The site on ubiquitin-related modifier 1 asks for two kinds of chemistry side by side. One part is largely nonpolar, with a methionine and several leucines beside a pair of glycines. The other is a polar loop running into a strand, where charged side chains, an asparagine and exposed backbone groups need hydrogen-bond partners if they are to give up water. The binder is an antibody Fv.

Target sequence: MTTDTEINPESARPEAHGSLSVTVEFTGGLEMLFSNERKHSVTLPARLSDGGRPSISFLLEYLVKNVMKDERKELFMLEDNVRPGILVLINDADWELEGEEKYELQPADNIVFVSTLHGG

Starting design: VH: QVQLVQSGAEVKKPGASVKVSCKASGYTFTDYVINWMRQAPGQGLEWMGWIMIILGWTTYADKFQGRVTFTLDTSISTAYMELSRLRSDDTAVYYCARNELDSGQRLDYWGQGTLVTVSS VL: DVVMTQSPLSLPVTLGQPASISCRSSQSLLNSDGDNLLHWYLQKPGQSPQLLIYLASNRFSGVPDRFSGSGSGTDFTLKISRVEAEDVGVYYCMQVSDSPYTFGQGTKLEIK

Here is the predicted structure of the unmutated complex.
Amino acid sequence: MTTDTEINPESARPEAHGSLSVTVEFTGGLEMLFSNERKHSVTLPARLSDGGRPSISFLLEYLVKNVMKDERKELFMLEDNVRPGILVLINDADWELEGEEKYELQPADNIVFVSTLHGG
Amino acid sequence: QVQLVQSGAEVKKPGASVKVSCKASGYTFTDYVINWMRQAPGQGLEWMGWIMIILGWTTYADKFQGRVTFTLDTSISTAYMELSRLRSDDTAVYYCARNELDSGQRLDYWGQGTLVTVSS
Amino acid sequence: DVVMTQSPLSLPVTLGQPASISCRSSQSLLNSDGDNLLHWYLQKPGQSPQLLIYLASNRFSGVPDRFSGSGSGTDFTLKISRVEAEDVGVYYCMQVSDSPYTFGQGTKLEIK
């Protein structure tokens, strides 16, 4: 089979005019892994290269790669999800009520990550 | 009244290890983080890292990674710093200091310091 | 590493006169919460450091109101409105924005 006759598009991120801003908060000691900053403004593409919308799963990977200042990913993520003992709130609601890691982010969402003693 | 009381001065040979204790009183030990600093004679302060008491997480400054270990005995409200493979330029006063979670890492109370002298 | 630069390194002051200490960071310490992740400590002769000012401008409990902090981003100032004998010692700024946390070199305040 010969090469494509027109364009061989590489996977590319959506352009900035299609962006989504959310607020992320870290508490219960997690803020120490994120520059001692409780509240973070995070701008994500509104559409991913596959045409889908960013989910909490996408946000988790983004935070570890681009925002987290500690190289030990396992302090925040384990097995591609939040570490056990971290609670996730989406607009003040437990994420279990919103579809957990598959929740699709909306503009101006507030996502809170809380490390708790109950996990310990 | 908050106190951090450190172990006494030590004299060591190059290649040895030293373990400095920091005993806390007057507050709930597990609600805090312990930071370790050192100060070589006539010089400024150098941050070595922290240990988050409740979760046992540690962070070490890159300069000390592989030579320093922070540990805890929460039953006696005590933090420890062990520095191995000592060199003459490790001669310093070593300090513990605490910060509250979500405080922006302000070190509100410090131990009295422990002089460690490394001489050949 | 974030480099913290203090000036002056030596500050002789007449009792009762004001003093001003500058601290500059190699990158902004302002976070999205609107906080500057910078603290000031005083180490009096023969003592451990003590917290004076946190988050650039807040006086710690028990610190006299002649001490004040100001600045944002990369430029910070500690001021003493009227220096007293008990203010003698070495002043350090500390950034906690990025690991490793770093201190300025220290400013030694002396009564001349």

Binder residues carry H: for the heavy chain or L: for the light chain, and target residues have no prefix. Numbering is sequential along each chain and follows no antibody scheme. All structures and outcomes here are computed predictions, and real binding may differ.

## Mutant 1: L:N31D

L:N31D leaves the modelled interaction about as strong as in the starting design, which remains the baseline. In CDR-L1, aspartate rests against E37 just as asparagine does. Nearby, L:D33 exchanges its hydrogen bonds to the R38 and K39 backbone for a salt bridge with R38, possibly an even trade.

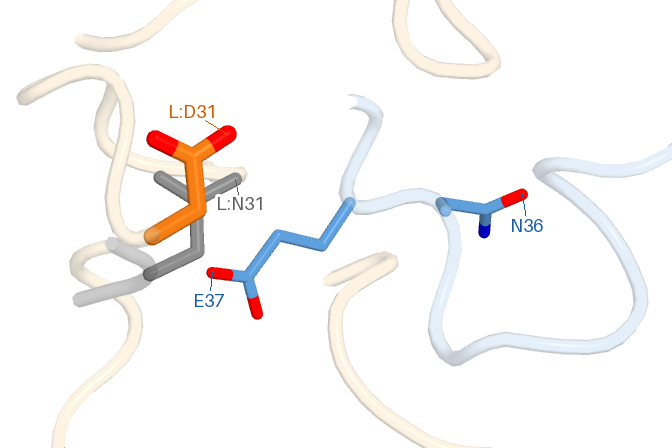
L:N31D beside N36 and E37, with the old side chain in gray, the new one in orange and target residues in blue. Only one of the repeated predictions is pictured each time, with dashes for its possible hydrogen bonds; a bond that most other predictions lack is treated as absent in the text.

## Mutant 2: L:N31Y and L:S97N

Together, L:N31Y and L:S97N are computed to be roughly neutral. The tyrosine reaches further, hydrogen bonding to the backbone of K39, H40 and S41, while L:N97 in CDR-L3 only grazes the target. L:S32 loses its hydrogen bonds to E37, which may cancel the gain.

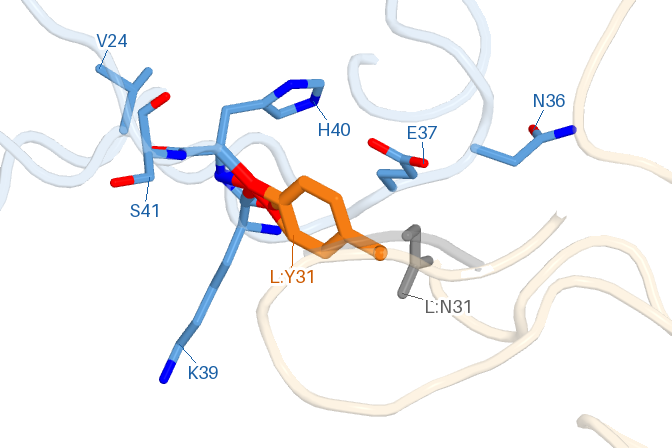
L:N31Y with E37, K39, H40 and S41.

## Mutant 3: H:D102R and L:L37N

With H:D102R and L:L37N, the modelled interface deteriorates sharply. In the baseline, H:D102 in CDR-H3 hydrogen bonds through its backbone to E31, and L:L37 lies against N36. Arginine might seem a natural partner for E31, but the mutant has no reliable predicted placement, and the loss cannot be assigned to either replacement.

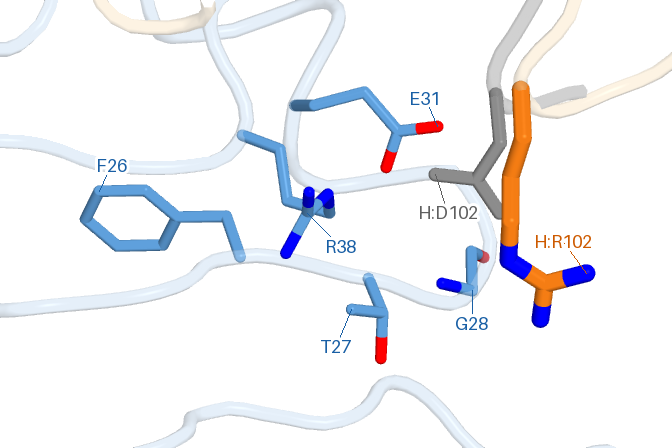
H:D102R near T27, G28, E31 and R38.

## Mutant 4: L:S97V

L:S97V makes no appreciable difference to the modelled interaction. Serine and valine both only brush S35, so this position seems too peripheral for its polarity to matter much.

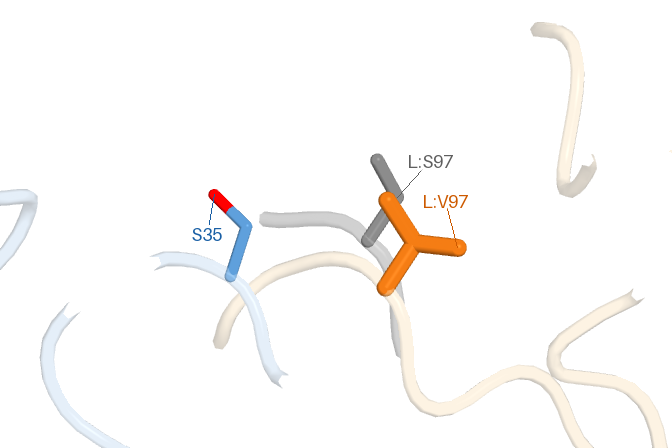
L:S97V next to S35.

## Mutant 5: H:D102H

H:D102H is computed to be unfavorable. It removes the negative charge that sits close to E31, yet the complex can no longer be placed with confidence, so no new contacts explain the result. Aspartate may provide a fit or loop shape that outweighs the repulsion.

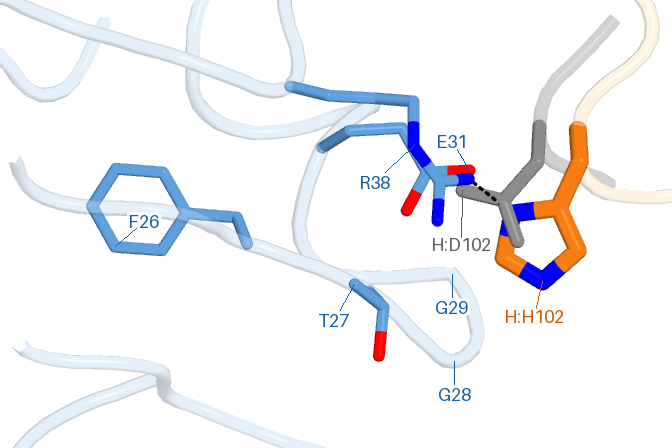
H:D102H near T27, G28 and E31.

## Mutant 6: H:L101A

The modelled interface holds steady with H:L101A. The CDR-H3 leucine only skims G28, G29, E31 and M32, whereas alanine settles against G28 and H118. Meanwhile H:M52 loses contact with M32, perhaps offsetting the closer approach.

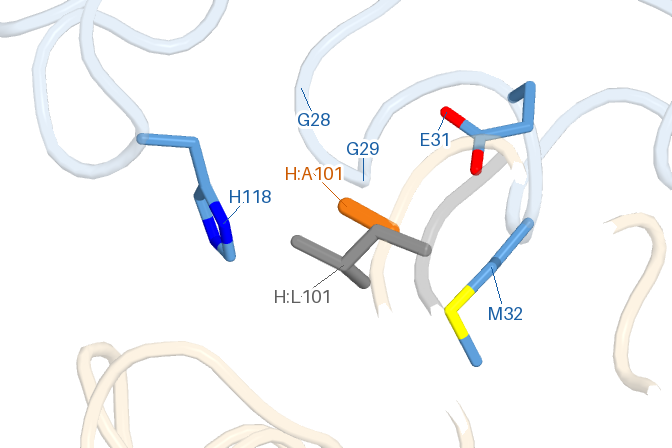
H:L101A with G28, G29, M32 and H118.

## Mutant 7: H:W57F and H:Q105M

The modelled interaction gets stronger with H:W57F and H:Q105M, and both enter the baseline. In CDR-H2, phenylalanine keeps tryptophan's contacts with L75 and R83 but gives up L30 and L33. In CDR-H3, methionine touches M32 and N36 as glutamine does, and H:L101 now meets G28. A less polar neighbor could suit M32, or the smaller ring could fit more easily, but neither replacement is tested alone.

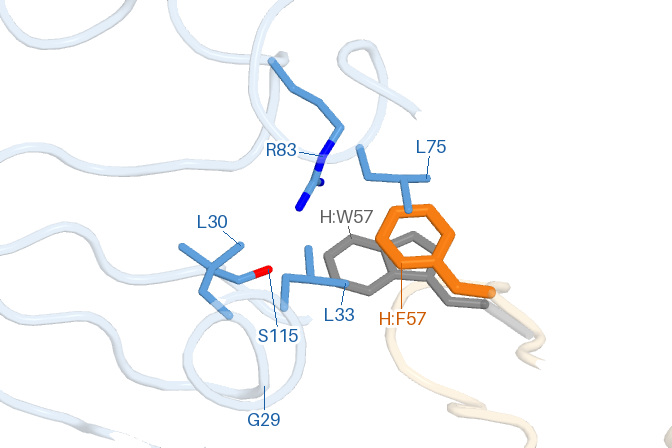
H:W57F among L30, L33, L75 and R83.

## Mutant 8: H:M52W

H:M52W is computed to be favorable and is carried forward. Methionine at this CDR-H2 position covers G29 and M32, and tryptophan extends that coverage to L30 and S115. Glycine leaves the backbone accessible, so a broad, flat ring plausibly lies close there and buries more of the nonpolar patch.

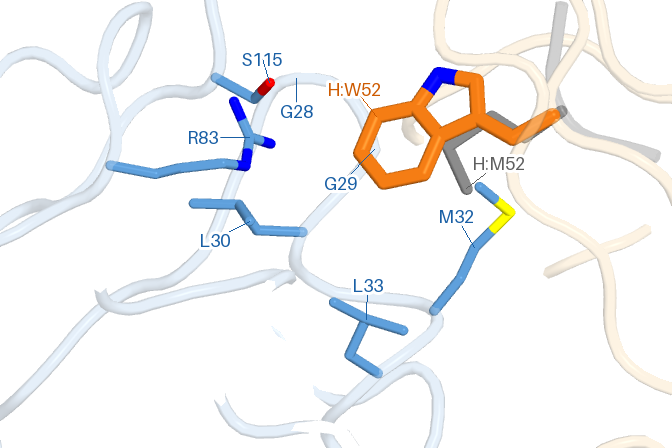
H:M52W with G29, L30, M32 and S115.

## Mutant 9: L:L37F

L:L37F weakens the modelled interaction. Phenylalanine in CDR-L1 leans on N36, like leucine, and finds no new partner. L:D33 loses its packing against R38 and its hydrogen bond to that residue's backbone, suggesting that the extra bulk shifts the loop.

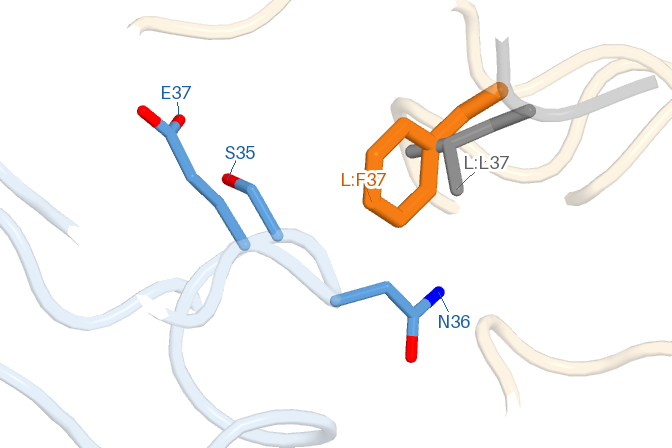
L:L37F beside S35, N36 and E37.

## Mutant 10: H:W52I

With H:W52I, the modelled interface deteriorates. Isoleucine retains M32 but does not reach G29, L30 or S115. H:L101 also comes away from G28 and G29, and H:M105 from M32, so the large ring may help seat CDR-H3 as well.

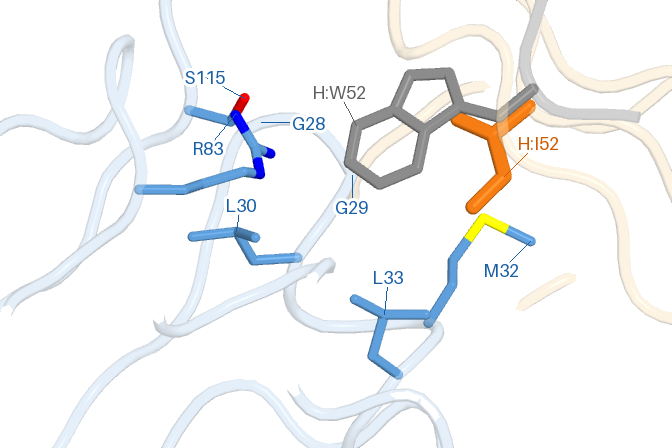
H:W52I with G29, L30, M32 and S115.

## Mutant 11: L:S32Q

The modelled interface improves with L:S32Q, which joins the baseline. The serine side chain in CDR-L1 hydrogen bonds to E37 and the K39 backbone. Glutamine instead lies along E37 and H40 and bonds to both the backbone and side chain of S41, while its own backbone still holds E37. Its extra length apparently carries the amide to partners on the strand.

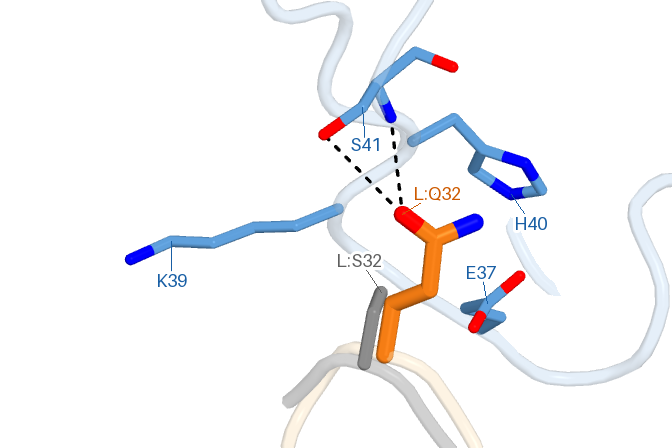
L:S32Q with E37, K39, H40 and S41.

## Mutant 12: L:Y101L

L:Y101L makes the modelled interaction slightly weaker. The CDR-L3 tyrosine hydrogen bonds to N36, whereas leucine has no polar side-chain group and makes no lasting contact. The small loss suggests a helpful but secondary bond.

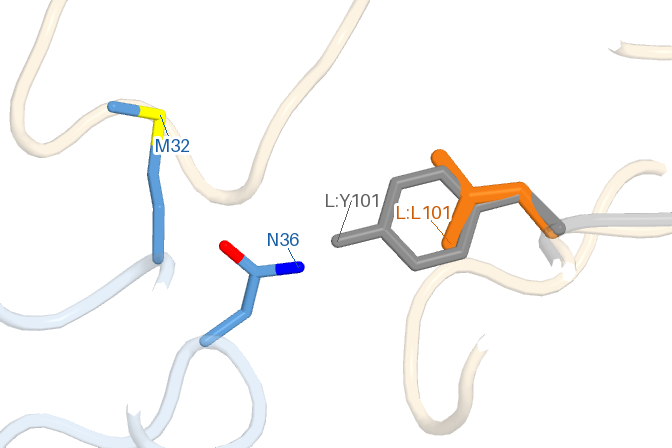
L:Y101L near M32 and N36.

## Mutant 13: L:Q32N and L:D33N

Combining L:Q32N with L:D33N is computed to be unfavorable. L:N32 bonds to E37 but no longer reaches H40 or S41. L:N33 keeps the hydrogen bonds to the R38 and K39 backbone, with its packing shifted from R38 to K39. Lost reach is a likely factor, although removing a negative charge beside these basic residues may also count.

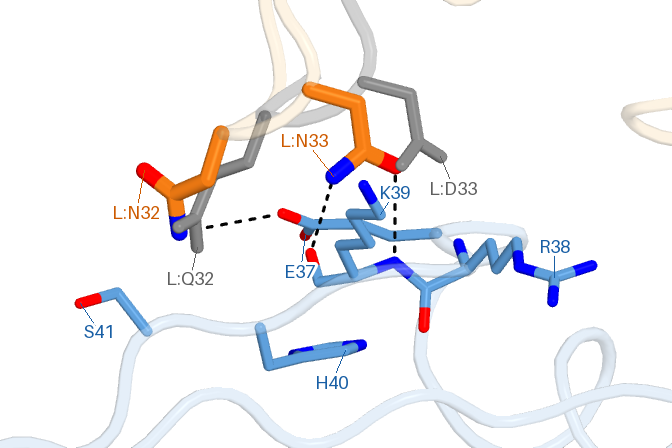
L:Q32N and L:D33N along the stretch from E37 to S41.

## Mutant 14: H:W52I

On the baseline that now includes L:Q32, H:W52I again weakens the modelled interaction. Of tryptophan's partners only M32 remains, and once more H:L101 leaves G29 and H:M105 leaves M32. New contacts from H:I54 and H:L55 to H118 do not appear to compensate.

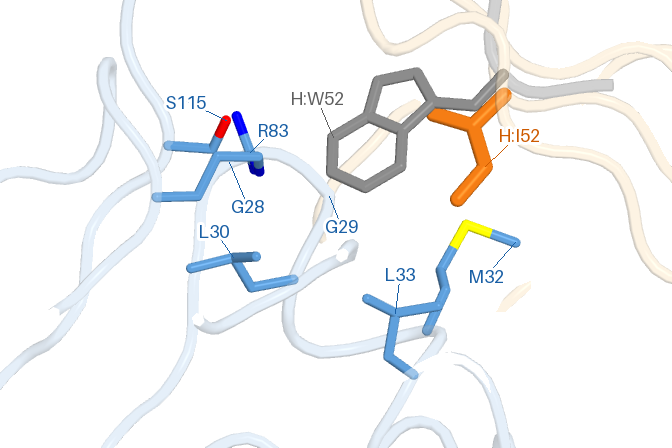
H:W52I beside G28, G29, L30, M32 and S115.

## Mutant 15: H:F57Y and L:Q32S

When H:F57Y is paired with L:Q32S, the modelled interface deteriorates. Tyrosine keeps L75 and adds packing and a hydrogen bond with R83, while serine returns to E37 and K39, abandoning H40 and S41. Undoing the earlier gain at L:32 could account for the result, leaving the tyrosine's own effect unresolved.

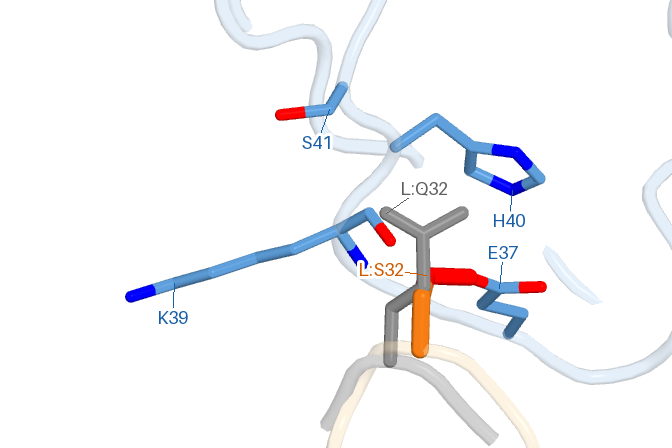
L:Q32S with E37, K39, H40 and S41.

## Mutant 16: H:F57D and L:V96L

The pair H:F57D and L:V96L is computed to be strongly unfavorable. In the baseline, H:F57 rests on L75 and the backbone of L:V96 in CDR-L3 bonds to N36. The mutant yields no dependable structure of the complex. Stripping water from a carboxylate beside leucine would be costly, but the replacement at L:96 may contribute too.

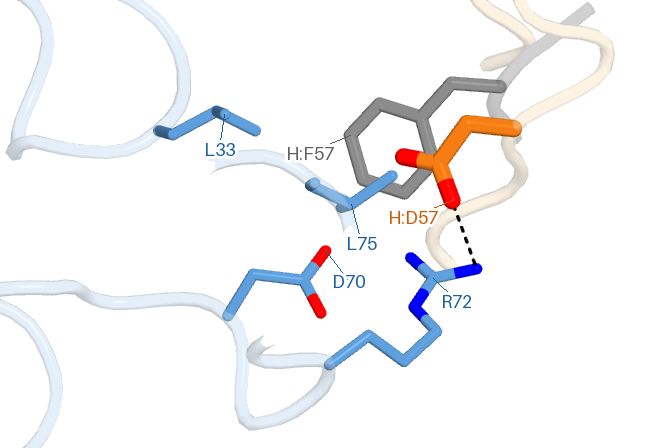
H:F57D near L33, D70, R72 and L75.

## Mutant 17: L:Q32N

With L:Q32N alone, the modelled interaction gets slightly weaker. Asparagine, one methylene shorter, holds E37 but loses H40 and S41. It also picks up T2 and T3 at the target's N-terminus, contacts that deserve caution because chain ends are often mobile. As with serine, limited reach seems to be the drawback.

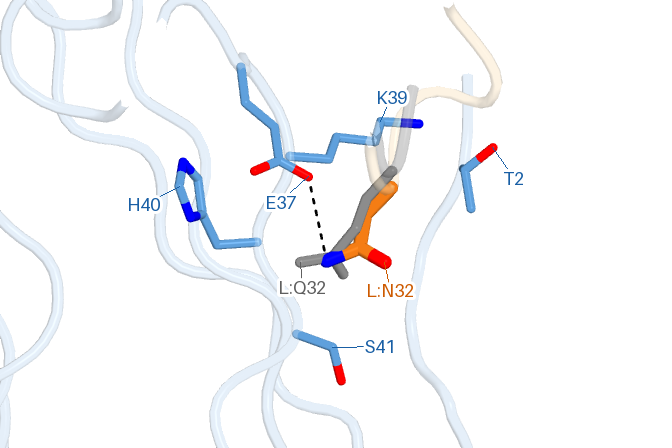
L:Q32N with T2, E37, H40 and S41.

## The resulting design

The best design is mutant 11, carrying H:M52W, H:W57F, H:Q105M and L:S32Q. Its modelled interaction is far stronger than that of the starting design, and its interface is predicted with confidence.

Final design: VH: QVQLVQSGAEVKKPGASVKVSCKASGYTFTDYVINWMRQAPGQGLEWMGWIWIILGFTTYADKFQGRVTFTLDTSISTAYMELSRLRSDDTAVYYCARNELDSGMRLDYWGQGTLVTVSS VL: DVVMTQSPLSLPVTLGQPASISCRSSQSLLNQDGDNLLHWYLQKPGQSPQLLIYLASNRFSGVPDRFSGSGSGTDFTLKISRVEAEDVGVYYCMQVSDSPYTFGQGTKLEIK

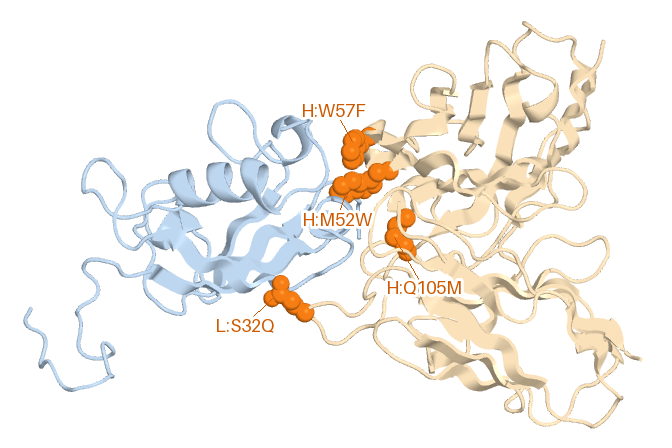
The whole final complex, with the target in pale blue, the binder in pale orange and side chains that differ from the start as orange spheres.

## What this target wants

On the nonpolar patch, the predictions favor a broad aromatic side chain at H:52, where tryptophan spans G29, L30, M32 and S115 and outperforms both methionine and isoleucine. H:V33 and H:M105 add cover around M32, H:F57 meets L75, and H:I54 and H:L55 rest on L117. The evidence for H:F57 and H:M105 applies to them as a pair.

Along the polar stretch, the predictions favor a hydrogen-bonding side chain at L:32 that is long enough to reach S41, with glutamine ahead of serine and asparagine. L:D33 holds the R38 and K39 backbone, while L:L37, L:Y101 and the backbone of L:V96 surround N36. L:31, L:97 and H:101 tolerate the replacements tried on the starting design, without gain.

The predictions argue against a smaller side chain at H:52 or L:32, a bulky ring at L:37 and, mildly, the loss of tyrosine at L:101. An acid at H:57 is suspect, though it is tested only in a pair. They also favor keeping H:D102, which in the final design touches T27 and bonds to the G28 backbone: despite its closeness to E31, both mutants that replace it are computed to be unfavorable.